Our target is a KfrA N-terminal DNA-binding domain-containing protein from Bacteroidota.

Target sequence: MQEENDKRFGGILGGLKRLIFNDAPGPVSPKPEEVAKTVTPVREEQPAPPAPAPAPVSNFTESSHEQSSIDEQELIQKIYQLFESINKPGVDFFELWNAAEKMGGPTPVNIQNAYTTLSILGLSKEMAMKTGREYLQEIDQKIKADVQSKQQEKDHLVLQLQQEKASLQSKESELEKQILNLQKALQDTKAQLTQVDSKYTKPIFILDDKMRVGLSALAIVNKEINAVLNTVEHSVK

Starting minibinder: MTLAEIMYLILSVAAPQQGRKWARADREGSTPADRRLRRRFLRRYRRALRAARQVAREEASGGGSESSLRAIVRSA

Backbone model:
């Protein structure tokens, strides 16, 4: 944890120094002053070549590292804009720090050499210390405010998550009850279906039998009546 | 690096950084104090360039360039 934070902070610090002090991080053709004239970002052209290298088949850990690198660049840019918003006219701590960095880093020798020349420009030790402390305090305050805003946004999302889970659990329980009710209704209908044949089979059979007997009786009566009619036709004069 | 080379390096770093500060101040509405600081910086910058050139001349001739720089710094 401590070593991982040191790596992240060091990378952010290095990128920030390059933006503040006019050194682009390892670029082939950096043109910061030309970029300031052109406001249009070329974001679409940058990500093309290395994107295929990230293997989605890779472990989650590699994806996490790439996500961290992208977040790191966005953080660096945001902090740079913060420095721009608080940076005030006059030769102060930033000039001393930048000069020392250009000489190889803020060693005691480099700081002394930078200070000697910057003092010709009006920098005093008191001003360097005062402005350095003021910039630190202003950056601390603005970053803490941003972190607090992010915390509030996170808390809101957590609450939304809990509310949506409760709603879905309630809907799940209601649907389970409806399934049980429908299963019972289906079982009742199946039972009714097995009973329907026995309800009607015997009455239908009885009616078929009565129709058969009735037609037979009609045939007998028909024959008898025809015989009598035939007798009447021939015997009555 | 020579003393003159160190001075030129530091001045080459300071000027663009001040330019960015002044561009920001212009966008937000420069105060009279800001404009006084800018004019003062430009005067001092010209003086510092002259000092660096003098130090470079003394280094080329083998003179005591460090004592000249100390005098310039003391007068600032």
């Amino acid at each position: 944890m401590q070593e991982e934070n040191d790596k992240r902070f060091g990378g952010i610090l290095g990128g920030l120094k390059r933006l503040i002090f006019n050194d682009a991080p390892g670029p082939v053709s950096p043109k910061p002053e030309e970029v300031a004239k052109t406001v249009t970002p070329v974001r679409e052209e940058q990500p093309a070549p290395p994107a295929p290298a990230p293997a989605p088949v890779s472990n989650f850990t590699e994806s996490s590292h790439e996500q961290s690198s992208i977040d790191e660049q966005e953080l660096i840019q945001k902090i740079y804009q913060l420095f721009e918003s608080i940076n005030k006219p006059g030769v102060d701590f930033f000039e001393l720090w930048n000069a020392a960095e250009k000489m190889g880093g803020p060693t005691p020798v480099n700081i002394q050499n930078a200070y000697t020349t910057l003092s010709i420009l009006g920098l005093s030790k008191e001003m360097a210390m005062k402005t350095g402390r003021e910039y630190l305090q202003e950056i601390d305050q603005k970053i803490k405010a941003d972190v607090q805003s992010k915390q509030q946004e996170k808390d809101h999302l957590v609450l939304q998550l809990q509310q949506e889970k409760a709603s879905l659990q309630s809907k799940e329980s209601e649907l389970e009850k409806q399934i049980l009710n429908l299963q019972k209704a289906l079982q009742d209908t199946k039972a009714q279906l097995t009973q329907v044949d026995s309800k009607y089979t015997k009455p239908i059979f009885i009616l078929d039998d009565k129709m058969r007997v009735g037609l037979s009786a009609l045939a007998i009566v028909n024959k008898e009546i025809n015989a009598v009619l035939n007798t009447v036709e021939h015997s009555v004069k | 690096m020579t003393l003159a080379e160190i001075m030129y390096l530091i001045l080459s770093v300071a000027a663009p950084q001040q330019g960015r500060k002044w561009a920001r101040a212009d966008r937000e509405g420069s105060t009279p104090a800001d404009r006084r600081l800018r004019r003062r910086f430009l005067r001092r910058y010209r003086r510092a360039l002259r000092a660096a050139r003098q130090v470079a001349r003394e280094e080329a001739s083998g003179g005591g360039s460090e004592s000249s720089l100390r005098a310039i710094v003391r007068s600032a």

Every complex here is a computer model, and every binding outcome is a prediction rather than a measurement.

Round one makes two mutations in the binder's first helix, V13H and R24N. Val13 rests against the target's Asn98 and Lys102, while Arg24 hydrogen-bonds to the backbone of its Glu84 and Ser85. The predicted affinity falls far short of the reference, our best design so far. No reliable bound arrangement emerges, and we cannot tell from this pair which mutation is responsible.

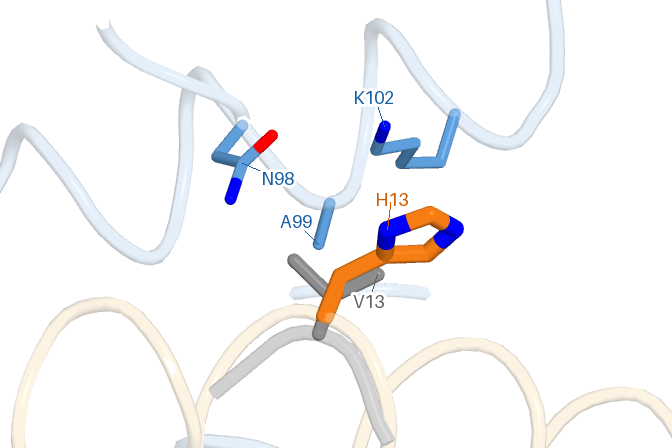
V13H laid onto the earlier pose near Asn98, Ala99 and Lys102, with the old side chain gray, the new one orange and target residues blue. Here and below, any dashes link polar atoms that lie close in one sampled model; the discussion ignores those that don't recur across predictions.

Round two tries R70M in the third helix, where Arg70 has no lasting contact with the target. With this mutation, predicted affinity is essentially preserved. Methionine only grazes the target's Thr116, which probably adds little. We keep the reference.

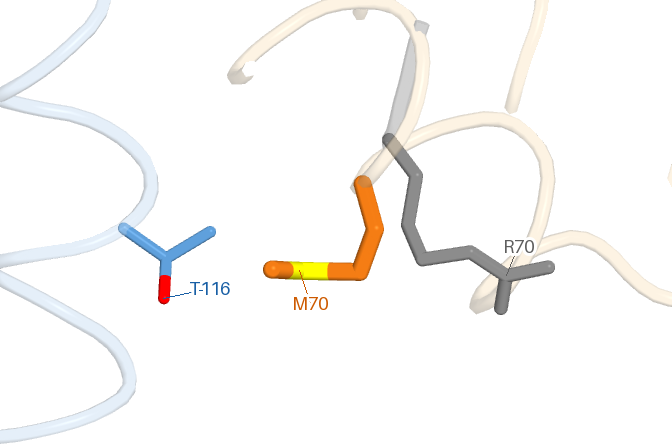
R70M beside the target's Thr116.

Next come I6M and I10T together. Ile6 touches the target's Met103 and Asn113, and Ile10 sits among its Ala99, Met103, Ala114, Thr117 and Leu118. This variant shows better predicted binding and becomes the reference. Met6 keeps both partners, Thr10 keeps all but Met103, and the binder's Leu9 and Val13 gain contacts with Lys102 and Ala99, respectively. A smaller residue at 10 may let the helix settle closer, though this round cannot divide the credit.

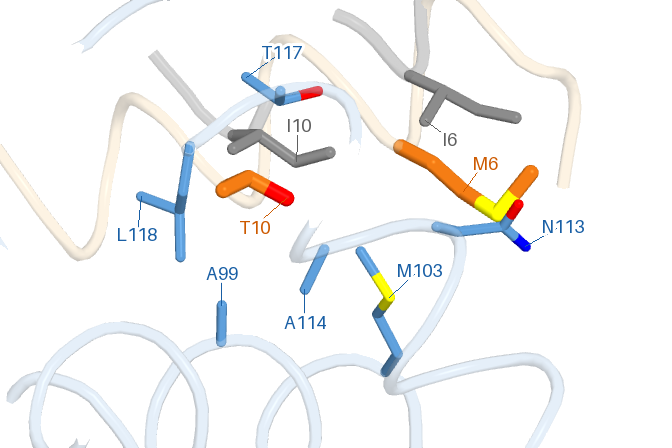
I6M and I10T among the target's Ala99, Met103, Asn113, Ala114, Thr117 and Leu118.

Round four pairs V13K with R24S. Val13 now touches the target's Asn98, Ala99 and Lys102, while Arg24 has no steady partner in this reference. Here the mutations sharply lower predicted binding, so both are dropped. Ser24 finds no partner either, and Lys13 puts a positive charge beside Lys102 while losing the other two contacts. Repulsion and extra length are plausible causes, although Ser24 may contribute.

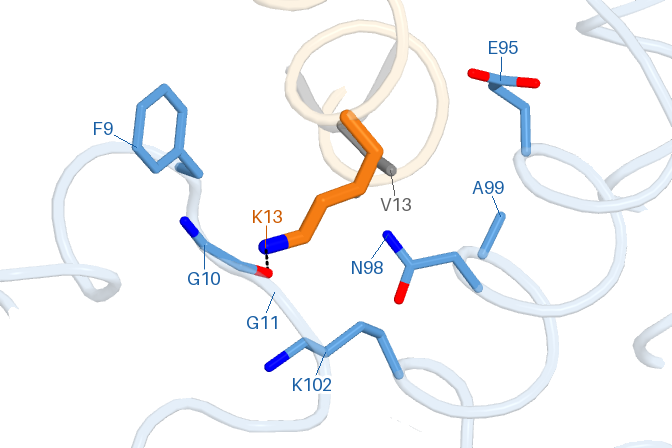
V13K with nearby target residues, including Glu95, Asn98, Ala99 and Lys102.

We move to the second helix for A48F. Ala48 lies against the target's Ile120. There is reason to expect that this mutation makes binding much weaker. The model finds no convincing way to dock the variant, perhaps because an aromatic ring cannot fit where a methyl group sat. Alanine stays.

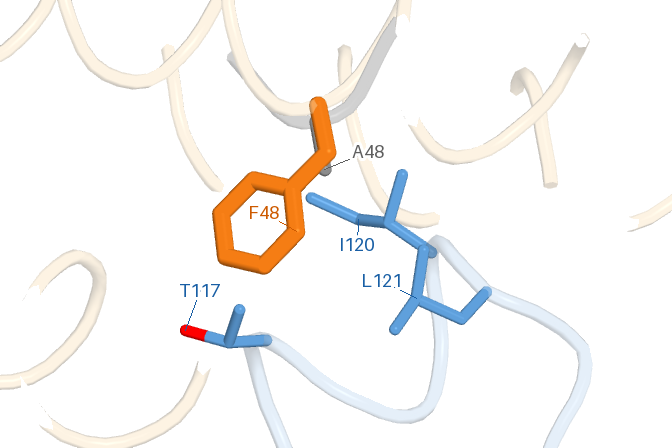
A48F laid onto the earlier pose near the target's Thr117, Ile120 and Leu121.

Round six is M7Q, in the first helix, where Met7 just brushes the target's Thr117 and Ile120. The predicted affinity with glutamine trails that of the reference. Gln7 brushes only Thr117, and the binder's Leu69 and Val73 lose contact with Thr116 and Ile120. Methionine, which we retain, may help hold this largely nonpolar patch together.

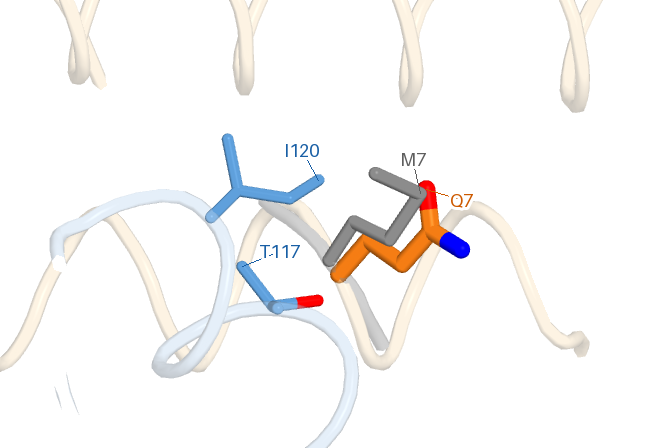
M7Q beside the target's Thr117 and Ile120.

Now consider Q17E, further along that helix. In the reference, Gln17 leans on the target's Phe94. Where this mutation is made, predicted affinity climbs, and we carry it forward. Glu17 leaves Phe94, forming a salt bridge with the target's Arg8 and a hydrogen bond with its Asn87. These polar partners probably explain the gain.

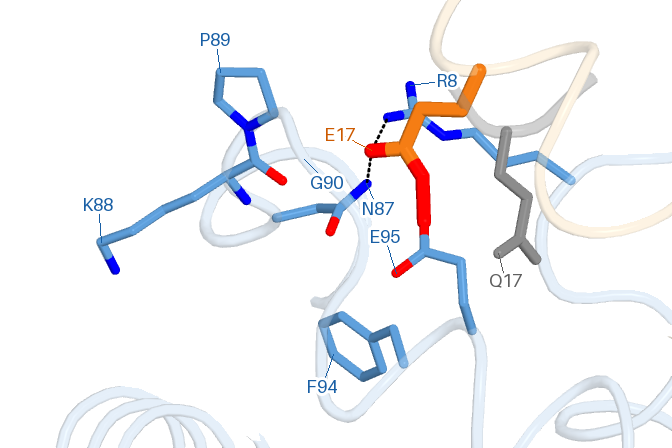
Q17E with nearby target residues, including Arg8, Asn87, Phe94 and Glu95.

Round eight brings G19A, also in the first helix, at a glycine with no stable target contact. The variant shows poorer predicted binding and is set aside. Alanine makes no contact either, but the neighboring Gln18 stops packing against the target's Gly90. Glycine may allow a useful backbone shape, though the contacts do not establish that.

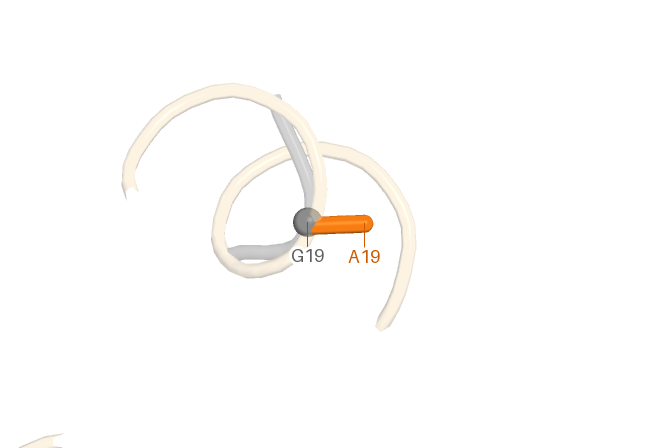
G19A, with no target residue close enough to draw.

Then we have L11I. The binder's Leu11 lies against the target's Thr117 and Leu121. Here the mutation lowers predicted binding, so leucine remains. Ile11 reaches only Thr117, and the binder's Tyr45 also loses Leu121. The two side chains are the same size, but isoleucine branches nearer the backbone, which seems to cost it the reach this patch needs.

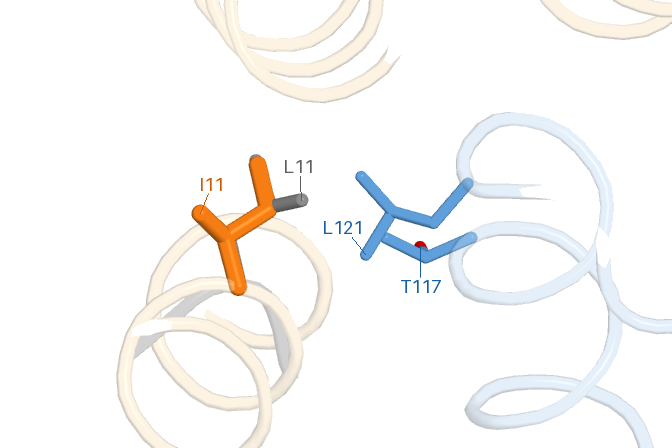
L11I beside the target's Thr117 and Leu121.

Round ten, T10I, restores the starting residue while leaving Met6 in place. Thr10 touches the target's Ala99, Ala114, Thr117 and Leu118. We can expect this to make binding much weaker, so threonine stays. Isoleucine regains Met103, but the binder's Leu9 loses both Lys102 and Met103. The larger side chain may prop the helix away from the target. Threonine therefore seems to matter in its own right, while Met6 alone has no demonstrated benefit.

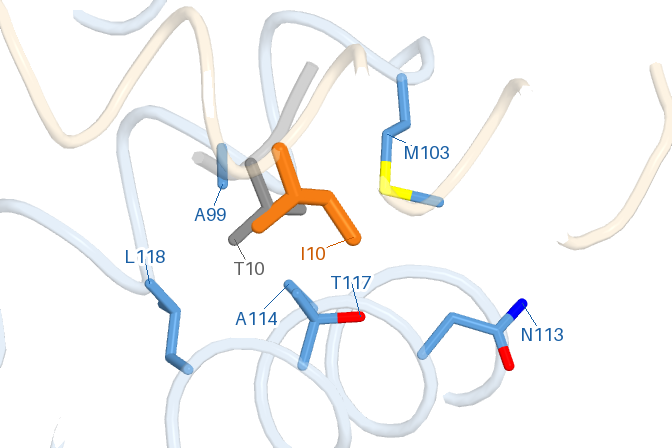
T10I among the target's Ala99, Met103, Asn113, Ala114, Thr117 and Leu118.

Round eleven combines E17D and A48I. Glu17 engages the target's Arg8 and Asn87, and Ala48 touches its Ile120. The predicted affinity of this pair lies far below the reference, and neither is kept. The shorter Asp17 loses both partners and lands against Phe94 and Glu95, with its negative charge close to Glu84 and Glu95. Ile48 touches Ile120 and Leu121, adding bulk where phenylalanine fared badly. Repulsion, crowding or both could be responsible.

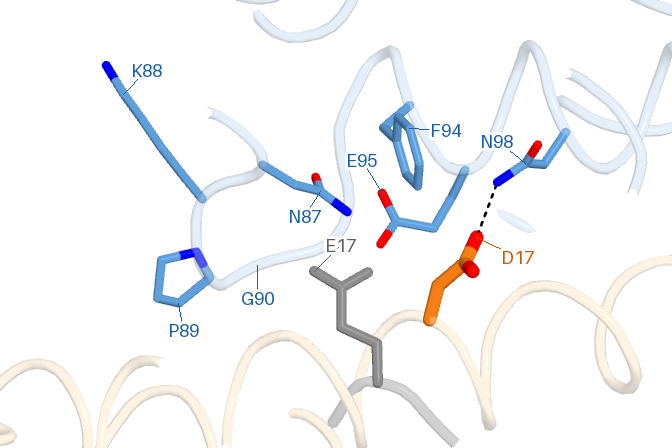
E17D with nearby target residues, including Asn87, Phe94, Glu95 and Asn98.

Now we see V13H by itself. Val13 currently nestles among the target's Glu95, Asn98, Ala99 and Lys102. With histidine in its place, predicted affinity drops steeply, and we keep valine. Again no trustworthy complex appears, so this mutation could account for round one unaided. Taken with the lysine variant, it suggests that this site has little room for larger, polar side chains.

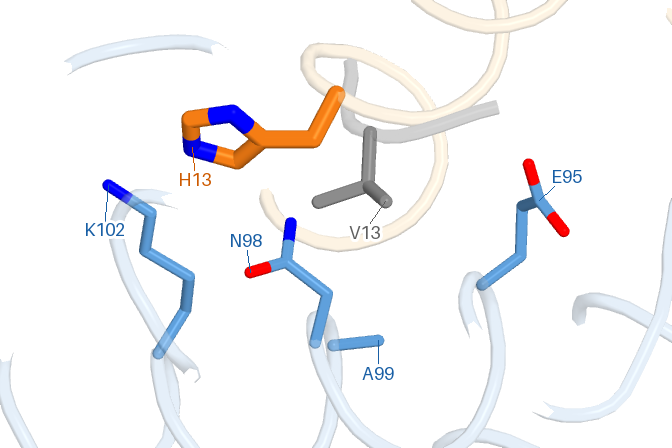
V13H among the target's Glu95, Asn98, Ala99 and Lys102.

Round thirteen is E17M, replacing the glutamate that pairs with the target's Arg8 and Asn87. The variant shows better predicted binding and becomes the reference. Met17 gives up those partners to lie along Phe94, Glu95 and Asn98. Next door, the binder's Gln18 gains hydrogen bonds to Glu95 and the Gly90 backbone, and touches Val91. A flexible, nonpolar chain can cover the aromatic ring without bringing charge near Glu95, which apparently outweighs the salt bridge.

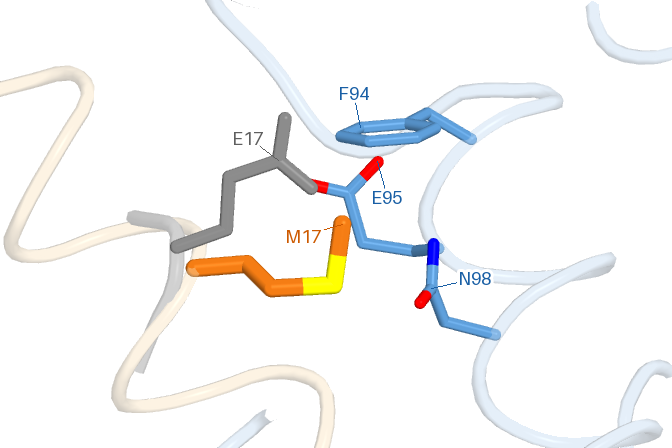
E17M near the target's Phe94, Glu95 and Asn98, with the old binder laid onto the new pose.

We return to position 10 with T10S. Threonine still sits among the target's Ala99, Ala114, Thr117 and Leu118. Here the mutation reduces predicted binding and is dropped. Serine touches only Thr117. It keeps the hydroxyl but lacks the methyl group, so it probably underfills a pocket that isoleucine overfills.

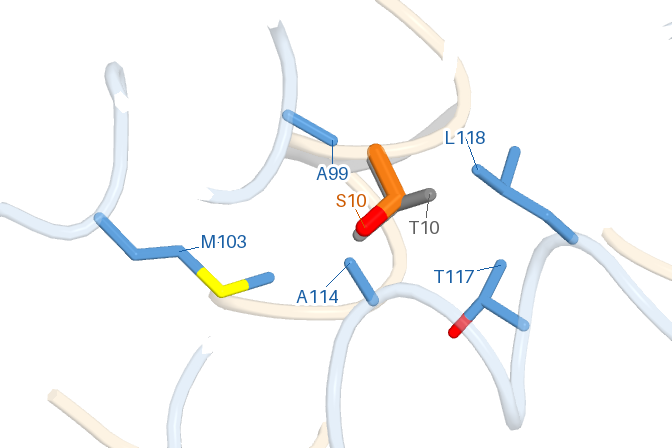
T10S among the target's Ala99, Met103, Ala114, Thr117 and Leu118.

Round fifteen tries S30A, in a binder loop where Ser30 makes no regular contact with the target. There is reason to expect that binding becomes neither appreciably stronger nor weaker. Alanine also stays clear of the target, which would explain the indifference, and the reference stands.

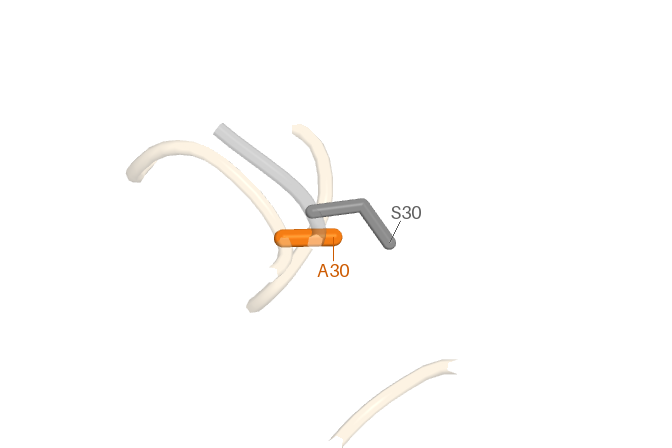
S30A, with no target residue near enough to show.

The best design overall is thus the one from round thirteen. It carries I6M, I10T and Q17M relative to the start, and is predicted to bind far better, with a confidently modeled interface.

Final sequence: MTLAEMMYLTLSVAAPMQGRKWARADREGSTPADRRLRRRFLRRYRRALRAARQVAREEASGGGSESSLRAIVRSA

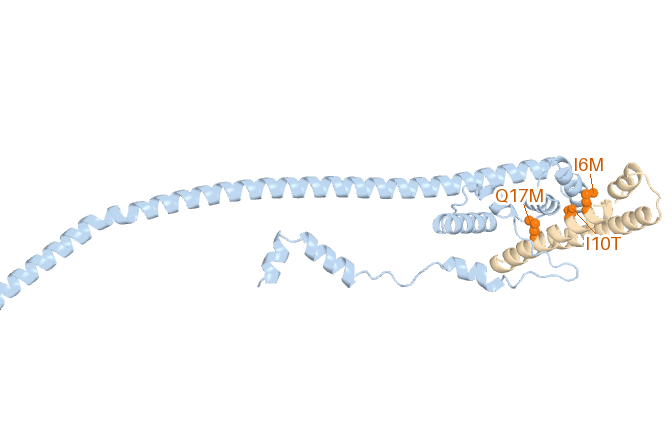
The final complex, with the target pale blue, the binder pale orange and side chains that differ from the start as orange spheres.

So what does this target want? The predictions favor a first helix with closely fitted side chains: threonine at 10 among the target's Ala99, Ala114, Thr117 and Leu118, leucine at 11 reaching Leu121, compact valine at 13 beside Lys102, and methionine at 17 against Phe94. They also prefer methionine at 7 and glycine at 19, despite little or no direct contact.

Polar anchors complete the modeled interface, although no round isolates their value. The binder's Gln18 and Lys21 hydrogen-bond to the target's loop around Gly90, and Lys21 forms salt bridges with Asp92 and Glu95. On the second helix, Phe41, Arg44 and Tyr45 cover the target's Leu121, while a small Ala48 meets Ile120.

The predictions argue against bulk at 13 and 48, and against going either larger or smaller than threonine at 10. More tentatively, they warn against placing a positive charge beside the target's Lys102 or a short acidic side chain beside its Glu95.